# Editing a nanobody against a Myxococcales transcriptional repressor

The target, a transcriptional repressor from a Myxococcales bacterium: MAKRSTRQKRAIEQVLHHARGPLSARQIQAKASELCGSLSLATVYRIVATGAEAGDLVTVHLEDNVTRYEDKNRKHHHHFLCEDCEEVIDIQLPCETLAHRLPEGYAVTRHEITLYGRCAECA

The starting nanobody: QVQLQESGGGLVAAGGSLRLSCAASGNVDILPQMGWYRQAPGKERELVASIFRSGRAAYADSVKGRFTISRDNAKNTVYLAMASLKPEDTAVYYCAARSLGTRPSRYLLLSKVSYWGQGTQVTVSS

The two are predicted to dock like this:
């Protein structure tokens, strides 16, 4: 029990560490089961919920209403959702100039950009 | 667990048509890409066509213009409409699916297939 749970937790952590962007619970299940063998969706939800509660994971919500998870240590970034393979890819955009385009007296505290399209692997 | 069940194979005269079906059951939400492979006697399995959940399809050169792949996401079923059939299309046709656990690609590559059906025989007589 504890030994299996530790392997499953490490597999999920490894999957999230190497991911190109935030992953859904089903994506985590599919990828982590290749590392640790049988892995139920319920176990994935329990582990990611614990990680999010502990502050080790951040939830990501895009317009497709799918909850995704990523490591909290990711730097500021934006997202690209591939409409074919359904993967979300972290992208870097030059966004430091956004405040210069606002009326005087406005201040940006946060922003989010998501692009939708077809990734290089699916093109 | 995912299961793939093919149907629609059979014997048909050259120039004829067939429509294959592949019903997916089980944990089907993890299948973003499905398709058809075929294997003729004495040959390796080869890709025929693949399709993303989005509906975007890819085809082997040998079947372009003659075969059409489609899918019904509500029924978790993928279809292969085969027209202008030739004797060289004779093969066992296998439904194939890629899981979210493998890296994406435009074509459903053999190395990326996570689940296979049992196969359905298509025989095209001259």
């Amino acid at each position: 029990m504890a030994k299996r749970s530790t392997r499953q937790k490490r597999a999920i952590e490894q999957v999230l560490h190497h991911a190109r962007g935030p992953l859904s619970a089903r994506q985590i299940q599919a990828k982590a089961s290749e590392l640790c063998g049988s892995l139920s969706l319920a176990t994935v939800y329990r582990i990611v919920a614990t990680g999010a509660e502990a502050g080790d994971l951040v939830t990501v919500h895009l317009e497709d209403n799918v909850t995704r998870y990523e490591d909290k240590n990711r730097k500021h970034h934006h997202h690209f959702l591939c409409e074919d393979c359904e993967e979300v890819i972290d992208i870097q955009l030059p966004c430091e100039t956004l405040a210069h385009r606002l009326p005087e007296g406005y201040a940006v505290t946060r922003h989010e950009i998501t692009l939708y399209g077809r990734c290089a692997e699916c093109a | 667990q995912v299961q793939l069940q093919e149907s629609g194979g059979g014997l048909v005269a050259a120039g004829g048509s067939l429509r294959l079906s592949c019903a997916a059951s089980g944990n089907v939400d993890i299948l973003p890409q499905m398709g058809w492979y075929r294997q003729a006697p004495g040959k390796e399995r080869e890709l025929v066509a693949s399709i993303f959940r989005s509906g975007r399809a890819a085809y082997a050169d040998s079947v372009k213009g003659r075969f059409t792949i489609s899918r019904d996401n509500a029924k978790n079923t993928v279809y292969l409409a085969m027209a202008s059939l030739k004797p060289e299309d004779t093969a066992v046709y296998y439904c194939a699916a890629r899981s979210l656990g493998t890296r994406p690609s435009r074509y459903l590559l053999l190395s990326k297939v996570s689940y296979w059906g049992q196969g359905t025989q298509v025989t095209v007589s001259s």

The site combines a helical stretch of the target, from Arg26 to Glu34, with an acidic loop and strand from Glu83 to Glu87 and the chain's end around Glu121 and Cys122. The nanobody meets it with all three CDR loops. Numbering is sequential along each chain, not an antibody scheme.

All structures and effects on binding here are computed, not measured. Each trial is compared with the parent, the best design up to that point.

1. Replacing the binder's Pro32 with His and Ser105 with Lys ranks worse. Pro32, in CDR1, only grazes the target's Asp84 and Cys85, as Ser105, in CDR3, does Glu121 and Cys122. The variant cannot be placed reliably, so its contacts are unknown, and either larger side chain could be responsible.

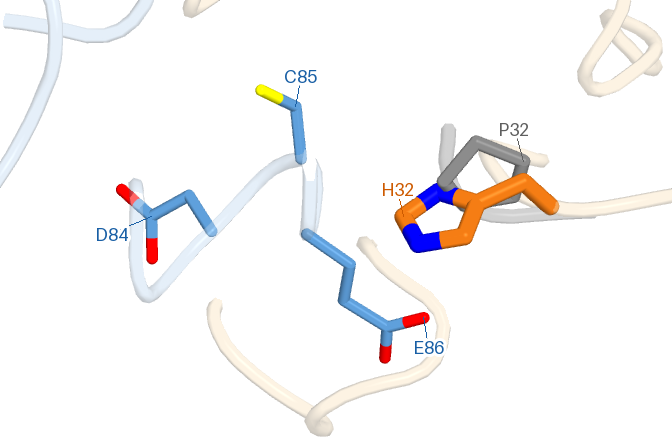
Pro32 to His near the target's Asp84, Cys85 and Glu86, with the old side chain gray, the new one orange and target residues blue. These views use one predicted model apiece and draw its polar contacts as dashes; a bond that most other predictions lack is treated as absent in the text.

2. Leu100 to Gln, in CDR3, is predicted to destabilize the complex. The leucine rests against the target's Arg26 and Gln27, and its backbone hydrogen-bonds to Lys31. Glutamine yields no dependable model. The nonpolar stems of those target side chains probably suit a hydrophobic partner better than an amide.

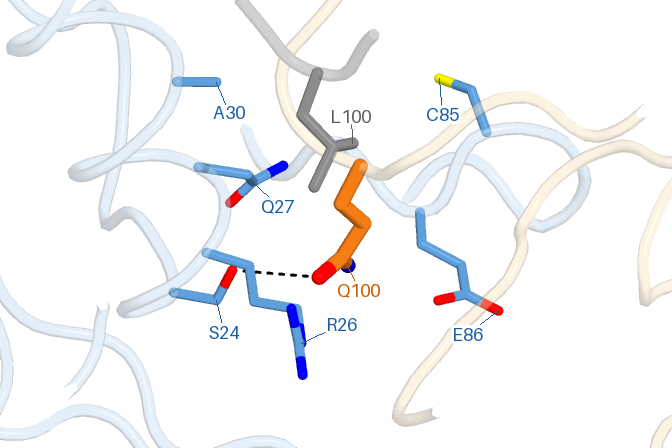
Leu100 to Gln beside the target's Arg26, Gln27 and Ala30.

3. Ser54 to Tyr with Thr102 to Lys is inferior by the score. Ser54, in CDR2, hydrogen-bonds to the target's Asp84, while Thr102, in CDR3, merely brushes Glu34 and Glu87. The variant's position is uncertain. A ring may be too bulky to keep the serine's bond, though the lysine's effect cannot be separated out.

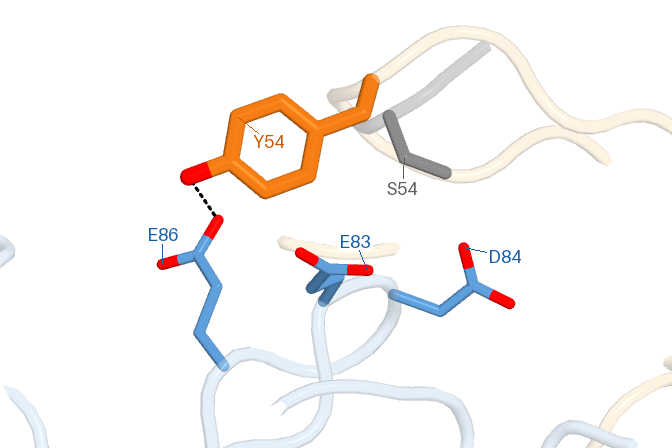
Ser54 to Tyr near the target's Glu83, Asp84 and Glu86.

4. The pair Arg56 to Lys and Pro104 to Ile ranks worse. Arg56, in CDR2, forms a salt bridge with the target's Asp84, hydrogen-bonds to the backbone of Cys122 and lies against Arg118 and Ala123. Pro104, in CDR3, sits on Cys85 and Glu87. Lysine keeps the charge but lacks arginine's broad, flat tip. With no trustworthy structure, the cause remains open.

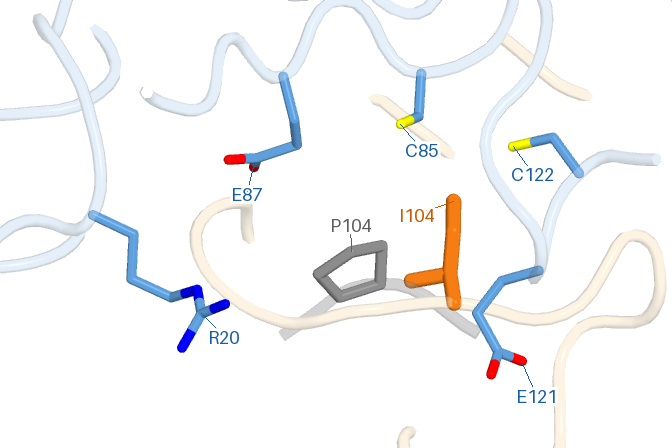
Pro104 to Ile among the target's Cys85, Glu87, Glu121 and Cys122.

5. Ile30 to Val plus Arg53 to Ser is predicted to destabilize the complex. Ile30, in CDR1, hardly reaches the target's Arg26, whereas Arg53, in CDR2, leans on Glu86 and pairs with its charge. No clear binding geometry emerges. Serine cannot make that salt bridge, which makes it the likelier cause, though neither replacement is tried alone.

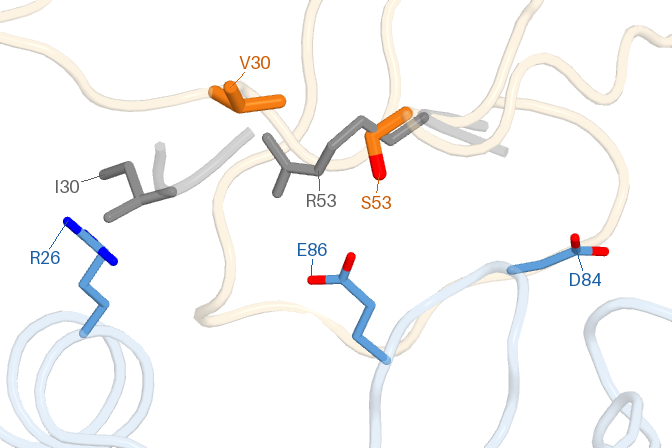
Arg53 to Ser and Ile30 to Val, with the target's Arg26, Asp84 and Glu86.

6. With Phe52 to Gln and Ser54 to His, both in CDR2, the design is inferior by the score. Phe52 covers the target's Asp84 and Cys122, next to the hydrogen bond from Ser54 to Asp84. The new contacts are unresolved. Losing the aromatic face, adding a ring at 54, or both may disturb this patch.

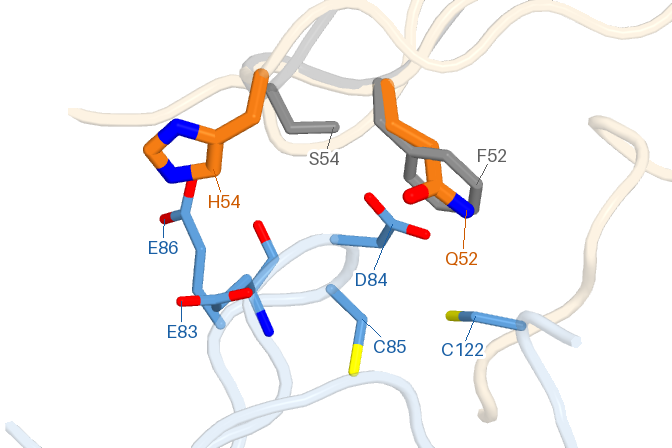
Ser54 to His and Phe52 to Gln, laid onto the parent's pose near the target's Glu83, Asp84 and Cys122.

7. Pro104 to Ile on its own ranks worse. The proline's fit against the target's Cys85 and Glu87 gives way to an uncertain placement, so this replacement could be enough to explain trial 4. Isoleucine is also nonpolar, which suggests that proline's compact shape or its restraint on the backbone is what matters.

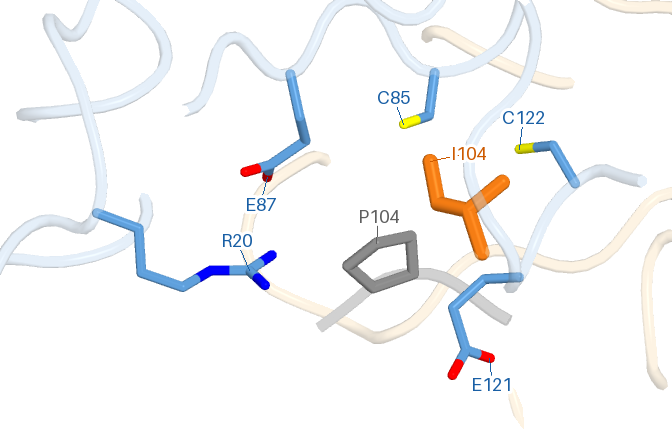
Pro104 to Ile beside the target's Cys85, Glu87 and Cys122.

8. Asn27 to Leu together with Phe52 to Leu is predicted to destabilize the complex. Asn27, in CDR1, hydrogen-bonds to the target's Arg26, which a leucine side chain cannot do. At 52, leucine offers Asp84 and Cys122 less surface than the ring. Either loss is plausible, and the model is too uncertain to distinguish them.

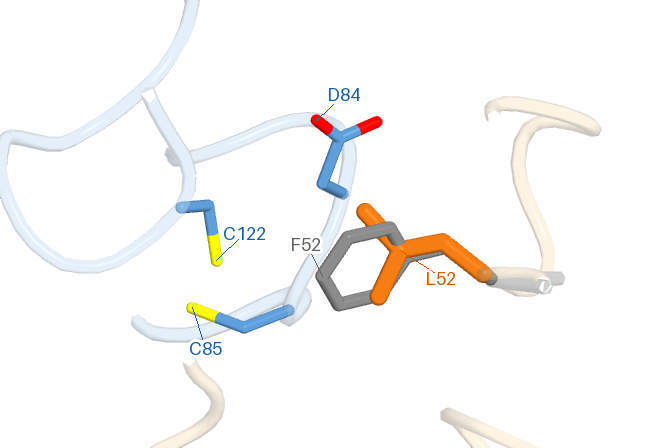
Phe52 to Leu, laid onto the parent's pose by the target's Asp84, Cys85 and Cys122.

9. Changing Gly101 to Ser and Arg106 to Asn, both in CDR3, ranks worse. Gly101 skims the target's Ala30, Lys31 and Glu34. Arg106 rests on Cys122 and makes a backbone-to-backbone hydrogen bond with Glu121. The shorter asparagine might lose the Cys122 contact, but the variant has no reliable structure to confirm it.

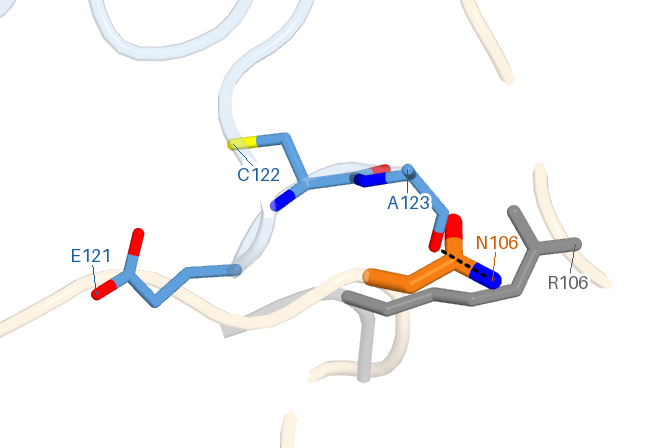
Arg106 to Asn near the target's Glu121, Cys122 and Ala123.

10. Ser105 to Tyr is inferior by the score. The serine makes only glancing contact with the target's Glu121 and Cys122, and the tyrosine variant finds no convincing placement. Like the lysine of trial 1, tyrosine is much larger than serine, so a light contact may not mean spare room.

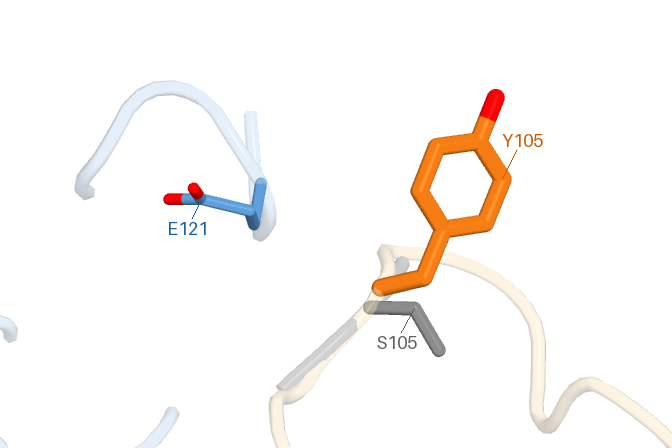
Ser105 to Tyr next to the target's Glu121.

11. Gly101 to Ala with Lys112 to Arg ranks better, and this design becomes the parent. Where glycine skimmed the helix, alanine's methyl group settles against the target's Ala30 and Glu34. Position 112, also in CDR3, has no lasting target contact before or after. The methyl is the likelier source of the gain, although it is not isolated. The more polar serine in trial 9 came with a different partner, so the two are not directly comparable.

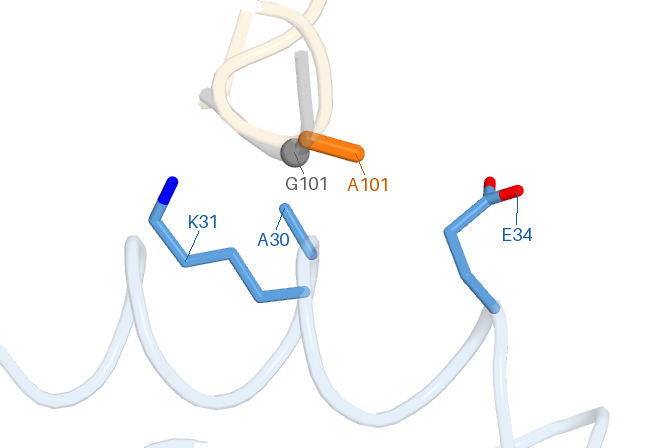
Gly101 to Ala by the target's Ala30, Lys31 and Glu34.

12. Pro32 to Ala and Ser54 to Asn together rank far better, and both are carried forward. Asn54 keeps the hydrogen bond to the target's Asp84 and adds one to the backbone of Glu83. Its small amide seems to suit this loop in a way the earlier rings may not.

Position 32 has no steady target contact as either residue, yet CDR1 rearranges. The binder's Asn27 gains a hydrogen bond to the target's Gln29. The binder's Asp29 trades its salt bridge and packing with Arg26 for a backbone hydrogen bond to it, and comes to rest on Leu41. Removing the proline may free the loop, so the credit stays with the pair.

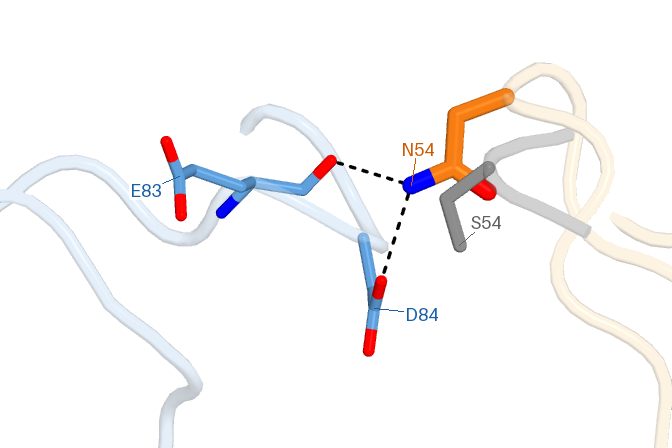
Ser54 to Asn beside the target's Glu83 and Asp84.

13. Pro104 to Ile, now in the new parent, ranks far worse. Here the proline nestles against the target's Cys85, Glu87 and Cys122, and the isoleucine variant again cannot be positioned with confidence. The preference for proline holds despite the changes elsewhere.

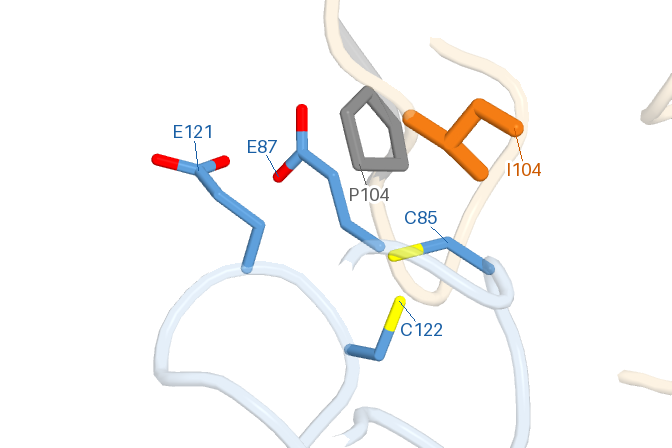
Pro104 to Ile with the target's Cys85, Glu87, Glu121 and Cys122.

14. Leu100 to Phe is predicted to stabilize the complex, giving a new parent. The ring keeps leucine's contacts with the target's Arg26 and Gln27 and also reaches Glu86, spanning helix and strand. The binder's Asp29 regains its salt bridge and packing with Arg26, and Phe52 now touches Cys85, while the binder's Leu31 loses a backbone hydrogen bond to Arg26. A broad nonpolar face appears to fill this space better than leucine or glutamine.

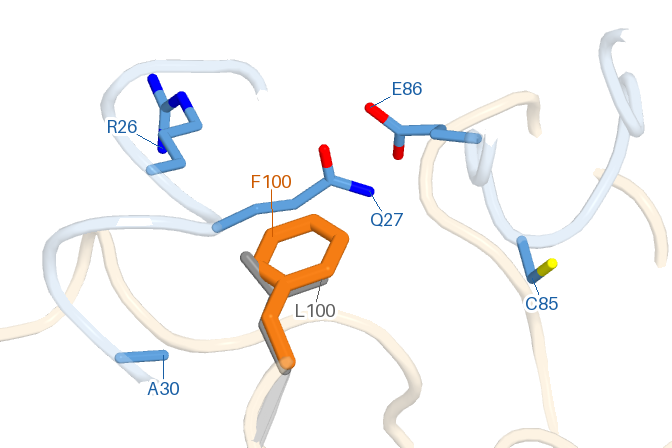
Leu100 to Phe among the target's Arg26, Gln27 and Glu86.

15. Arg56 to Glu combined with Phe100 to Ile is far inferior by the score. Arg56 bridges to the target's Asp84 despite the like charge of nearby Arg118, and Phe100 spans Arg26, Gln27 and Glu86. No credible arrangement is found. Glutamate could be repelled by Asp84 and isoleucine may fall short of Glu86, but their shares are unknown.

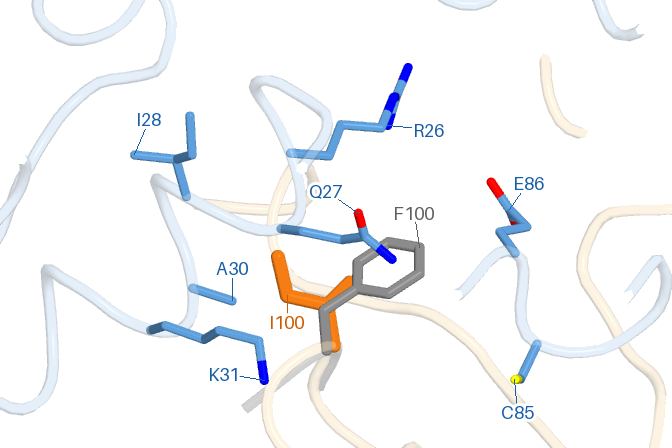
Phe100 to Ile, laid onto the parent's pose near the target's Arg26, Gln27 and Glu86.

16. Phe100 to Leu with Arg106 to Leu ranks worse. Leu100 still meets the target's Arg26 and Gln27 but not Glu86, and the contacts that Asp29 and Phe52 gained in trial 14 disappear. Leu106 keeps the backbone hydrogen bond to Glu121 but no longer rests on Cys122. Reversing trial 14 probably explains at least part of the drop.

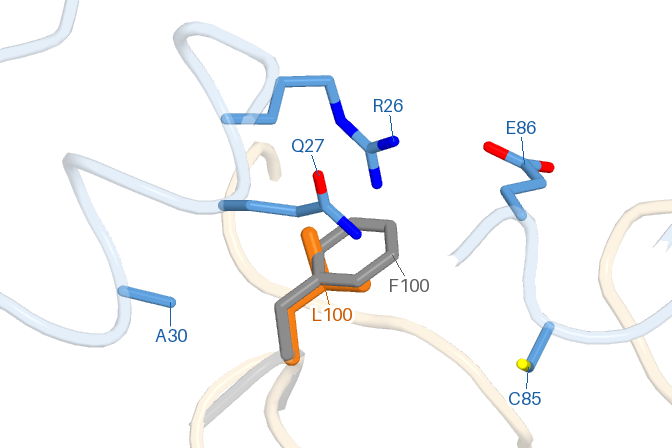
Phe100 to Leu with the target's Arg26, Gln27 and Glu86.

The best design comes from trial 14. It carries Ala32, Asn54, Phe100, Ala101 and Arg112, ranks far better than the start and has a confidently predicted interface.

Its sequence: QVQLQESGGGLVAAGGSLRLSCAASGNVDILAQMGWYRQAPGKERELVASIFRNGRAAYADSVKGRFTISRDNAKNTVYLAMASLKPEDTAVYYCAARSFATRPSRYLLLSRVSYWGQGTQVTVSS

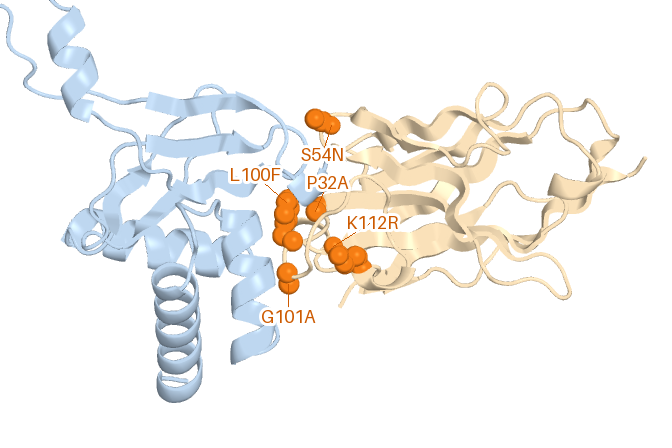
The final complex, with the target pale blue, the binder pale orange and side chains that differ from the start as orange spheres.

Against the target's helix, the predictions favor an aromatic ring at binder position 100, reaching from Arg26 and Gln27 to Glu86, with a small nonpolar residue at 101 and Asp29 pairing with Arg26. Along the acidic stretch, they favor Phe52 as a cover, a compact amide at 54 for Glu83 and Asp84, and arginines at 53 and 56 for Glu86 and Asp84. Near the target's chain end, they favor Pro104 against the cysteines and Arg106 on Cys122, with Arg103 bridging to Glu121, though that residue is never varied.

The clearest things to avoid, by these predictions, are isoleucine at 104, glutamine at 100 and tyrosine at 105. Rings at 54 and the loss of Phe52 or of the arginines at 53, 56 and 106 also look unfavorable, but that evidence comes only from paired replacements.